User: Which surface of the DUF3194 domain-containing protein does this 80-residue minibinder cover?

Target: MKMGEKLKLEEKLMRFAVPALYNKMVETFSAVNLHPHDVQGTVVKDESGFTVTLRFAADFSTSVSAHISFEQADHPDDEVTRFLDDAARKCKSQLISDYYKMIKL

Starting binder: MIEILIKFLSKINEDIISEEDREKAIKILKKIENGERKPNEDEKFLLYRVLRVLIYEFAQKGDKKKAKEVTKILIKVLKQ

In silico complex, binder last:
């Protein structure tokens, strides 16, 4: 084991690490006619839960993040739902904006 | 060449673009290729969403030629 390196938390794919949250995201994004491929979701686990990052836009450079508890990851509540709803609206708005930029070329 | 886009979509890993999205995009592309009709705004937006993932994948793999080719065709389709 390497010692002396600064420990870095590893990002993991949301689909595999937190399947209940991932399924809630899919449901939420589907409600605004988005597919999981419109967003890249990752999490970083810590002692109290997960930092969730959702990336979108043409190059996936735009992101939103929230910290949620382990319980929220297994049983998404109203706070998680509001985060996902807000993220879905921002994602759709950005994709529409990017689409119109492309057709103006 | 619309046919080139259909070939790329047919071969891409389903983990990257779902089978459902690929089938929808291919169906729209075939209608355009056959001259049946121009895509409507919903179809154009779907094609944009799906094909931008394909462009990103080619760019990530370093295949800049395919990324540029898909981009060029996509712009042409969206401007119909």
């Amino acid at each position: 084991m390497k010692m002396g390196e600064k420990l870095k938390l590893e990002e993991k794919l949301m689909r595999f690490a937190v399947p209940a949250l991932y399924n809630k995201m899919v449901e939420t994004f589907s409600a605004v006619n988005l597919h999981p491929h419109d967003v890249q979701g990752t999490v970083v686990k810590d002692e109290s839960g997960f930092t969730v990052t959702l990336r979108f836009a043409a190059d996936f450079s735009t992101s939103v993040s929230a910290h949620i508890s382990f319980e929220q990851a297994d049983h998404p509540d109203d706070e998680v739902t509001r985060f996902l709803d807000d993220a879905a609206r921002k994602c759709k708005s950005q994709l529409i904006s990017d689409y119109y930029k492309m057709i103006k070329l | 060449m619309i046919e080139i886009l259909i070939k790329f979509l047919s071969k891409i890993n389903e983990d990257i673009i779902s089978e459902e999205d690929r089938e929808k995009a291919i169906k729209i592309l075939k209608k355009i290729e056959n001259g049946e009709r121009k895509p409507n705004e919903d179809e154009k937006f779907l094609l944009y969403r799906v094909l931008r993932v394909l462009i990103y994948e080619f760019a990530q793999k370093g295949d800049k030629k395919k990324a540029k080719e898909v981009t060029k065709i996509l712009i042409k389709v969206l401007k119909q």

Reply: It covers a largely hydrophobic stretch of the target from Leu95 to Leu105, a polar patch comprising His35, His37 and Asp38, and the loop residue Phe60. All structures and binding outcomes here are computed predictions, with nothing measured.

User: In which direction do the binder mutations isoleucine 4 to leucine, tyrosine 48 to phenylalanine and isoleucine 75 to arginine push binding?

Reply: Sharply upward, by prediction, so this variant becomes the incumbent, the design that further mutations build on. In helix 3, Phe48 keeps tyrosine's contacts with target Asp98, Tyr99 and Met102 and adds Leu95, so shedding the hydroxyl may suit this greasy patch. Arg75 in helix 4 still meets target Met102 and Leu105, while position 4 in helix 1 has no lasting contact. No single mutation can take the credit.

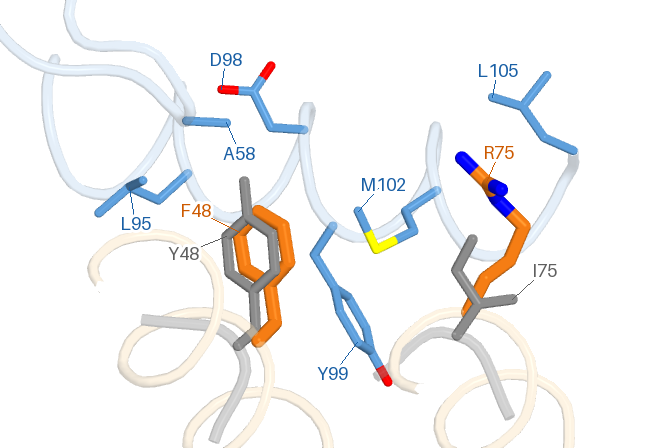
Tyrosine 48 to phenylalanine and isoleucine 75 to arginine, with old side chains gray, new ones orange, and target residues including Leu95, Tyr99 and Met102 blue. These views use one predicted model apiece and draw its polar contacts as dashes; the description keeps to bonds found in a majority of the models.

User: Would arginine 49 to tyrosine hurt the binder's grip?

Reply: Yes, it is predicted to weaken binding, so Arg49 stays. This helix 3 arginine forms a salt bridge with target Asp38. Uncharged tyrosine rests against target Asn33 instead and the binder shifts, suggesting that the charge pair helps position it.

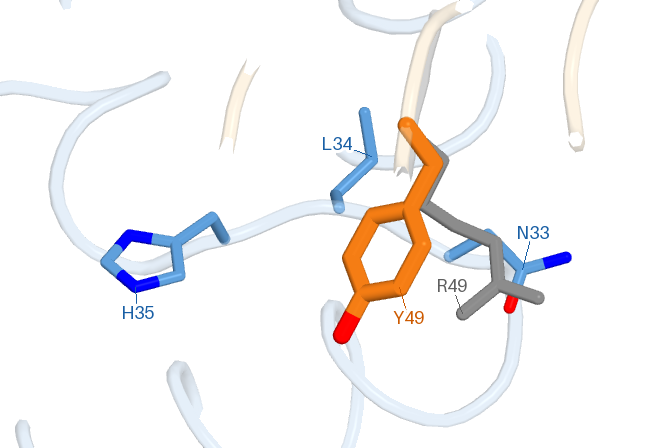
Arginine 49 to tyrosine near target Asn33, Leu34 and His35, with the old binder laid onto the new pose.

User: With lysine 79 to arginine, would you call the binder stronger or weaker?

Reply: Neither; predicted binding is comparable, and the incumbent stands. Both positive side chains lie against target Ile103 from helix 4, and the hydrogen bond simply moves from the target's backbone at Leu105 to that at Ile103.

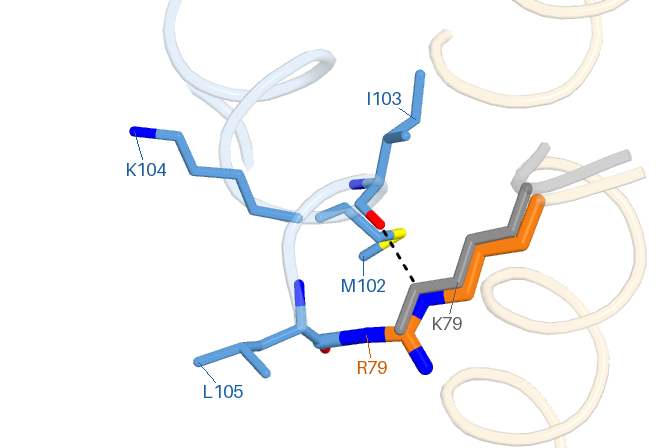
Lysine 79 to arginine beside target Ile103 and Leu105.

User: Is isoleucine 17 to valine enhancing, neutral or detrimental for affinity?

Reply: Neutral in the prediction, and it is not kept. Neither residue at this loop position makes sustained contact with the target, which may be why losing one carbon matters little.

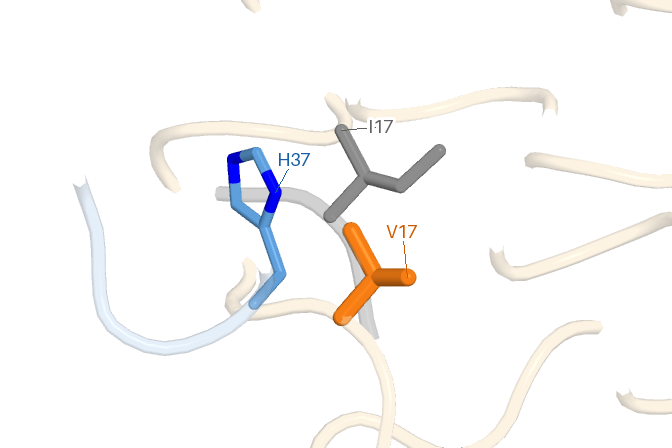
Isoleucine 17 to valine near target His37.

User: Is complex formation favoured or disfavoured by arginine 49 to histidine?

Reply: Strongly disfavoured, as modelled, so the incumbent remains. No reliable bound arrangement emerges. Histidine is shorter and mostly uncharged, so it probably cannot replace the salt bridge to target Asp38.

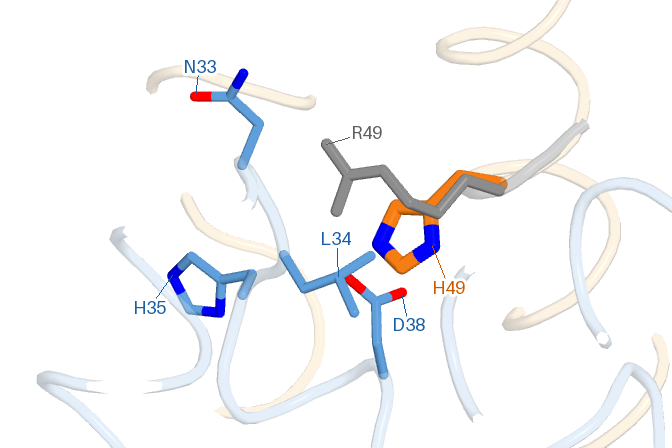
Arginine 49 to histidine, laid onto the earlier pose, near target His35 and Asp38.

User: Do arginine 52 to threonine, arginine 75 to tryptophan and leucine 78 to tyrosine give the target a stronger partner than the incumbent?

Reply: No, a far weaker one is predicted, with no trustworthy placement, and it is dropped. In the incumbent, Arg52 in helix 3 engages both the charge and the backbone of target Asp38, while Arg75 and Leu78 in helix 4 cover target Met102. Threonine plausibly lacks the reach, but the two bulky aromatics could also contribute.

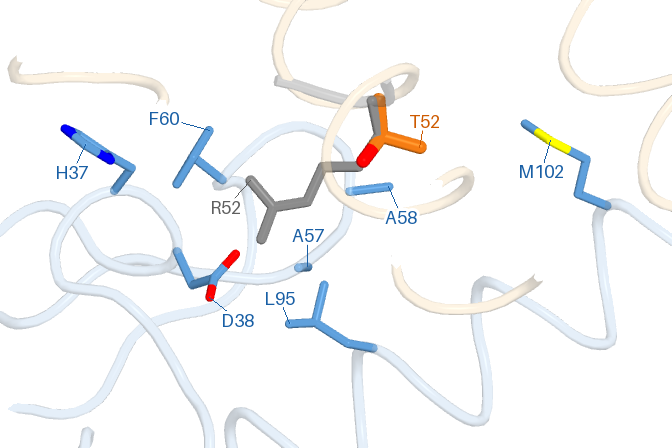
Arginine 52 to threonine, laid onto the earlier pose, near target Asp38, Ala58 and Phe60.

User: Which way does aspartate 21 to tyrosine push binding?

Reply: Upward, by prediction, making this the incumbent. Asp21 in helix 2 only grazes target His35, whereas tyrosine lies against His35 and His37 and hydrogen-bonds to Asp38. A ring with a polar tip seems to suit that patch. Meanwhile, binder Arg52 loses its salt bridge and gains a hydrogen bond to the backbone of target Ala57.

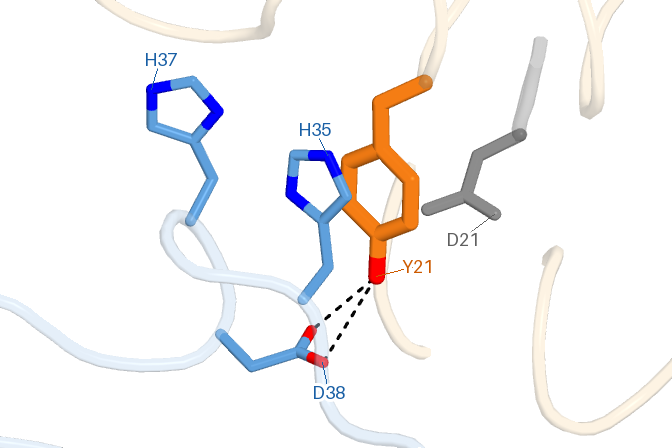
Aspartate 21 to tyrosine beside target His35, His37 and Asp38.

User: Would arginine 49 to histidine hurt this incumbent's grip?

Reply: Yes, predicted binding falls steeply, and Arg49 is retained. Histidine hydrogen-bonds to target Asp38 but forms no salt bridge, and binder Tyr21 loses its hold on target His37 and Asp38. Binder Arg52 regains its own salt bridge, apparently without compensating.

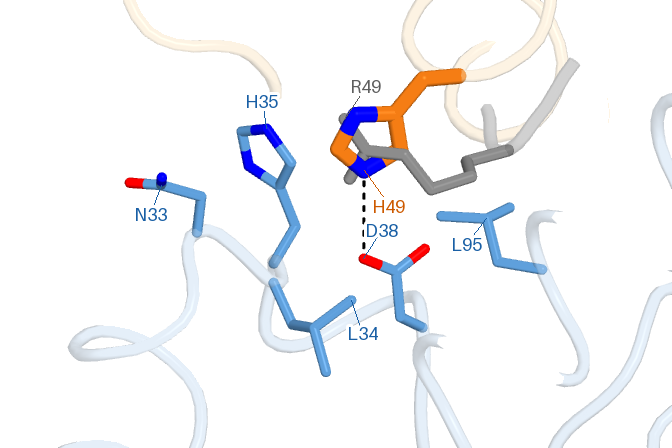
Arginine 49 to histidine among target His35, Asp38 and Leu95.

User: Does phenylalanine 48 to tryptophan make a stronger or weaker binder?

Reply: Weaker, as computed, so Phe48 stays. Tryptophan keeps target Ala58, Leu95, Asp98 and Tyr99 but loses Met102, and binder Tyr21 loses its hydrogen bond. The larger ring may disturb the surrounding fit.

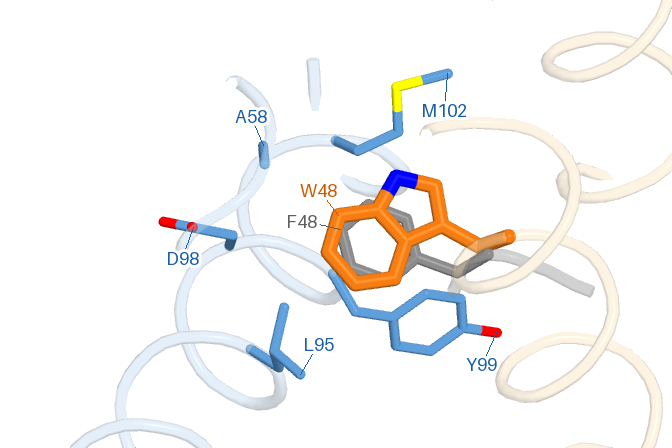
Phenylalanine 48 to tryptophan among target Leu95, Tyr99 and Met102.

User: How would you classify isoleucine 16 to alanine, glutamate 41 to aspartate and phenylalanine 45 to isoleucine together?

Reply: Highly detrimental to predicted affinity, and none is kept. In helix 3, the shorter Asp41 loses the hydrogen bond to target Tyr99, and Ile45 keeps Tyr99 but gives up target Leu95 and Ile96. Loop position 16 only brushes target His37 either way. Reduced reach from helix 3 is a likely cause, though the effects are not separated.

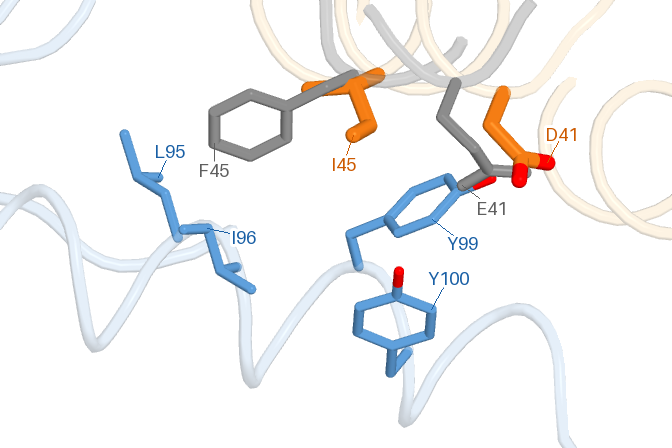
Phenylalanine 45 to isoleucine and glutamate 41 to aspartate near target Leu95, Ile96 and Tyr99.

User: Does arginine 75 to methionine favour or disfavour the complex?

Reply: Neither; modelled binding is about the same, and Arg75 remains. Both lie against target Met102 and Leu105, suggesting that a long, flexible chain serves here with or without charge.

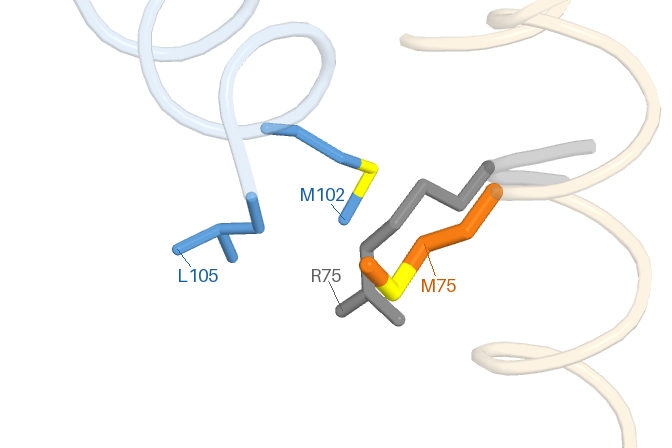
Arginine 75 to methionine beside target Met102 and Leu105.

User: Does phenylalanine 48 to alanine give the target a stronger partner?

Reply: No, a much weaker one is expected, and the incumbent holds. The variant cannot be placed reliably. A methyl group presumably leaves empty the space that the ring fills among target Leu95, Tyr99 and Met102.

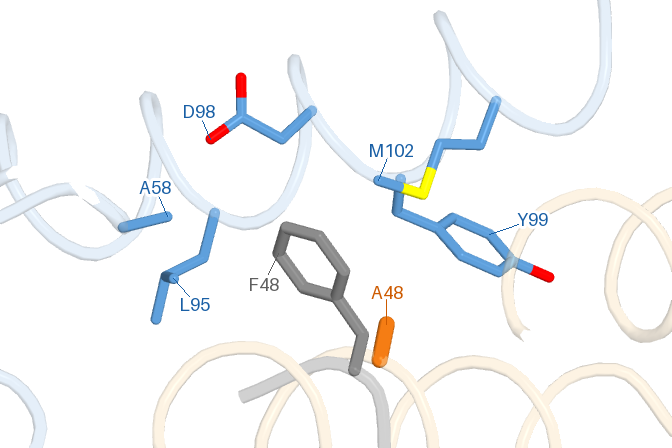
Phenylalanine 48 to alanine with target Leu95, Tyr99 and Met102.

User: Where do aspartate 15 to glutamate, alanine 59 to lysine and lysine 79 to arginine push binding?

Reply: Nowhere; predicted binding stays put, as does the incumbent. Loop position 15 loses its salt bridge to target Arg15, while binder Arg79 hydrogen-bonds to the backbone of both target Ile103 and Leu105. Position 59 in helix 3 stays off the interface. The effects may offset each other, or each may be small.

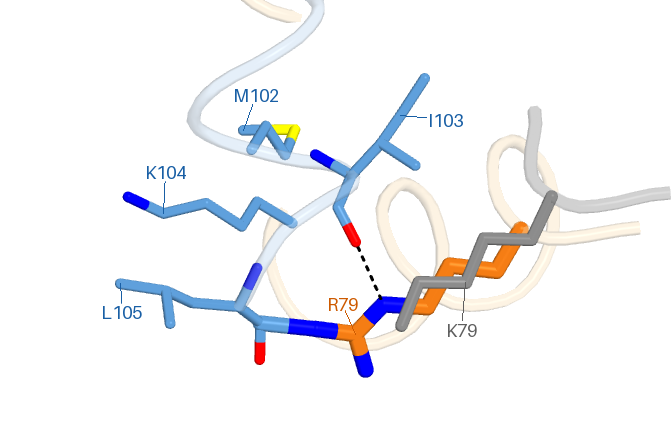
Lysine 79 to arginine alongside target Ile103 and Leu105.

User: Would aspartate 15 to glutamate, isoleucine 16 to leucine and arginine 75 to tryptophan hurt the grip?

Reply: Yes, the predicted grip weakens, so they are discarded. Binder Glu15 touches target Phe16 but gives up the bonds to target Arg15 and His37, and binder Leu16 remains peripheral. Trp75 keeps target Met102 but loses Leu105. Since Glu15 is tolerated in the previous variant, tryptophan is a reasonable suspect, though unproven.

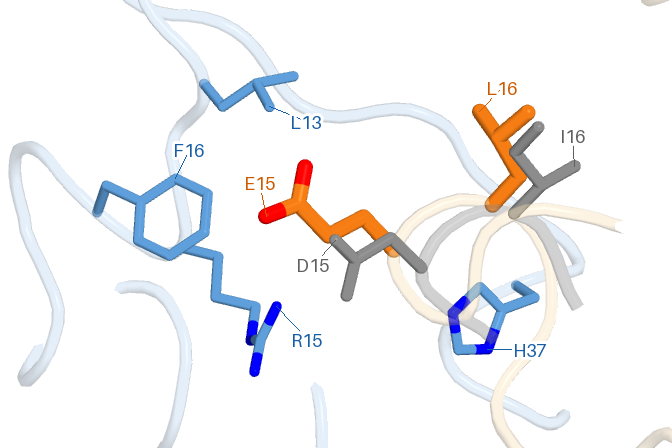
Aspartate 15 to glutamate and isoleucine 16 to leucine near target Arg15, Phe16 and His37.

User: Is the binder stronger or weaker with arginine 52 to methionine?

Reply: Far weaker, by prediction, with no dependable bound structure, so Arg52 stays. Arginine hydrogen-bonds to the backbone of target Asp38 and Ala57 while resting against Ala58 and Phe60. Methionine offers length but cannot donate those bonds, which probably explains the loss.

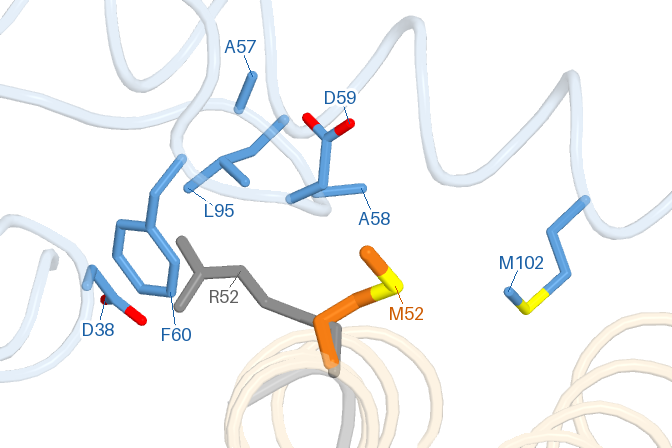
Arginine 52 to methionine, laid onto the earlier pose, near target Asp38, Ala57 and Phe60.

User: Classify phenylalanine 58 to leucine, threonine 71 to arginine and lysine 79 to arginine: enhancing, neutral or detrimental?

Reply: Enhancing for computed affinity, and all three enter the incumbent. In helix 4, Arg71 settles against target Met102, which threonine hardly reaches. Arg79 bonds to the backbone of target Ile103, and position 58 in helix 3 has no persistent contact. Elsewhere, binder Glu20 gains a hydrogen bond to target His35. Arg79 alone is neutral in an earlier variant, so Arg71 is a plausible contributor, but its effect is not isolated.

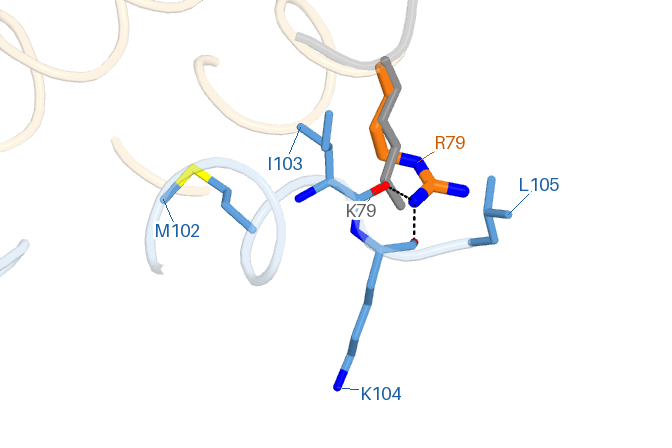
Lysine 79 to arginine near target Met102 and Ile103.

User: Is complex formation favoured or disfavoured by leucine 46 to phenylalanine?

Reply: Favoured, as modelled, and this becomes the incumbent. Leu46 in helix 3 has no stable target contact, but the ring reaches target His35. Binder Val50, Arg52 and Val53 also pick up target His37, while binder Ile16, Ser18 and Glu20 lose hydrogen bonds to these histidines. Closer packing by helix 3 seems to outweigh those losses.

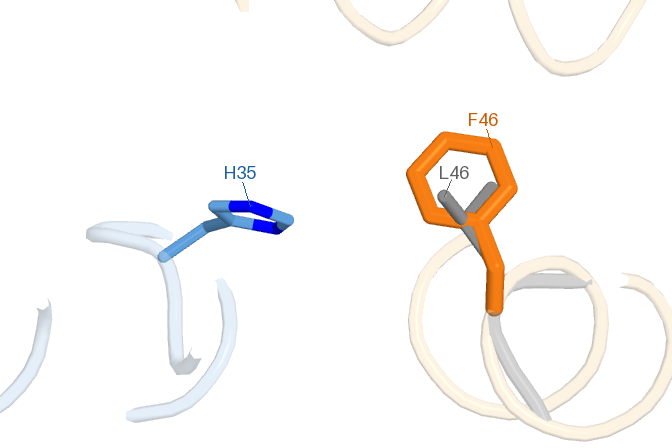
Leucine 46 to phenylalanine beside target His35.

User: Does lysine 66 to asparagine give the target a stronger partner than the incumbent?

Reply: No, a weaker one is predicted, so Lys66 stays. Neither residue at this helix 4 position steadily touches the target. Binder Val50 loses target His37 and binder Arg52 loses its bond to target Ala57, but the contacts do not explain why.

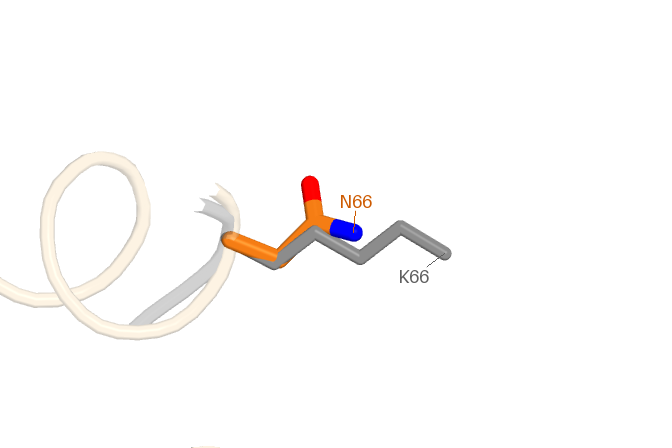
Lysine 66 to asparagine, with no target residue close enough to be drawn.

User: Which design is best overall?

Reply: The present incumbent, which is predicted to bind far better than the start and has a confidently modelled interface. Its new residues are Leu4, Tyr21, Phe46, Phe48, Leu58, Arg71, Arg75 and Arg79.

Final binder: MIELLIKFLSKINEDIISEEYREKAIKILKKIENGERKPNEDEKFFLFRVLRVLIYELAQKGDKKKAKEVRKILRKVLRQ

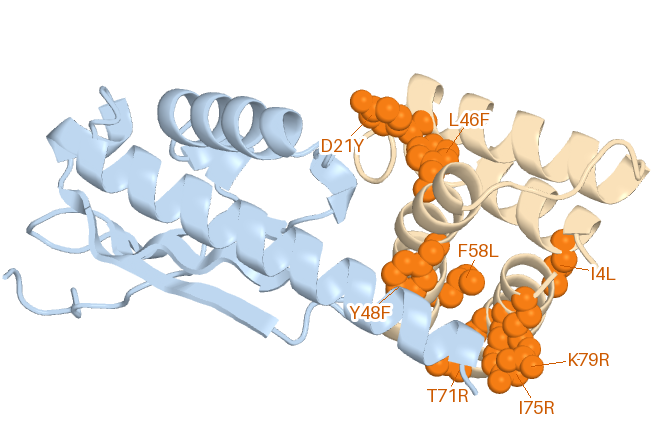
The whole final complex, with the target pale blue, the binder pale orange and side chains that differ from the start as orange spheres.

User: What does this target want from a binder?

Reply: The predictions favour an interface carried by helix 3. That means arginine at 49 to pair with target Asp38, arginine at 52 to hydrogen-bond to the target's backbone, and phenylalanine at 48 against target Leu95, Tyr99 and Met102. Aromatic rings at 21 and 46 suit the target's histidine patch. Binder Glu41, Phe45 and Arg71 look worth keeping, on evidence from combined mutations only, while 75 accepts arginine or methionine and 79 lysine or arginine.

The predictions argue against replacing Arg49 or Arg52, or making position 48 much smaller or larger. They also cast doubt on tryptophan at 75 and, given Lys66, on assuming that a residue outside the interface is free to change.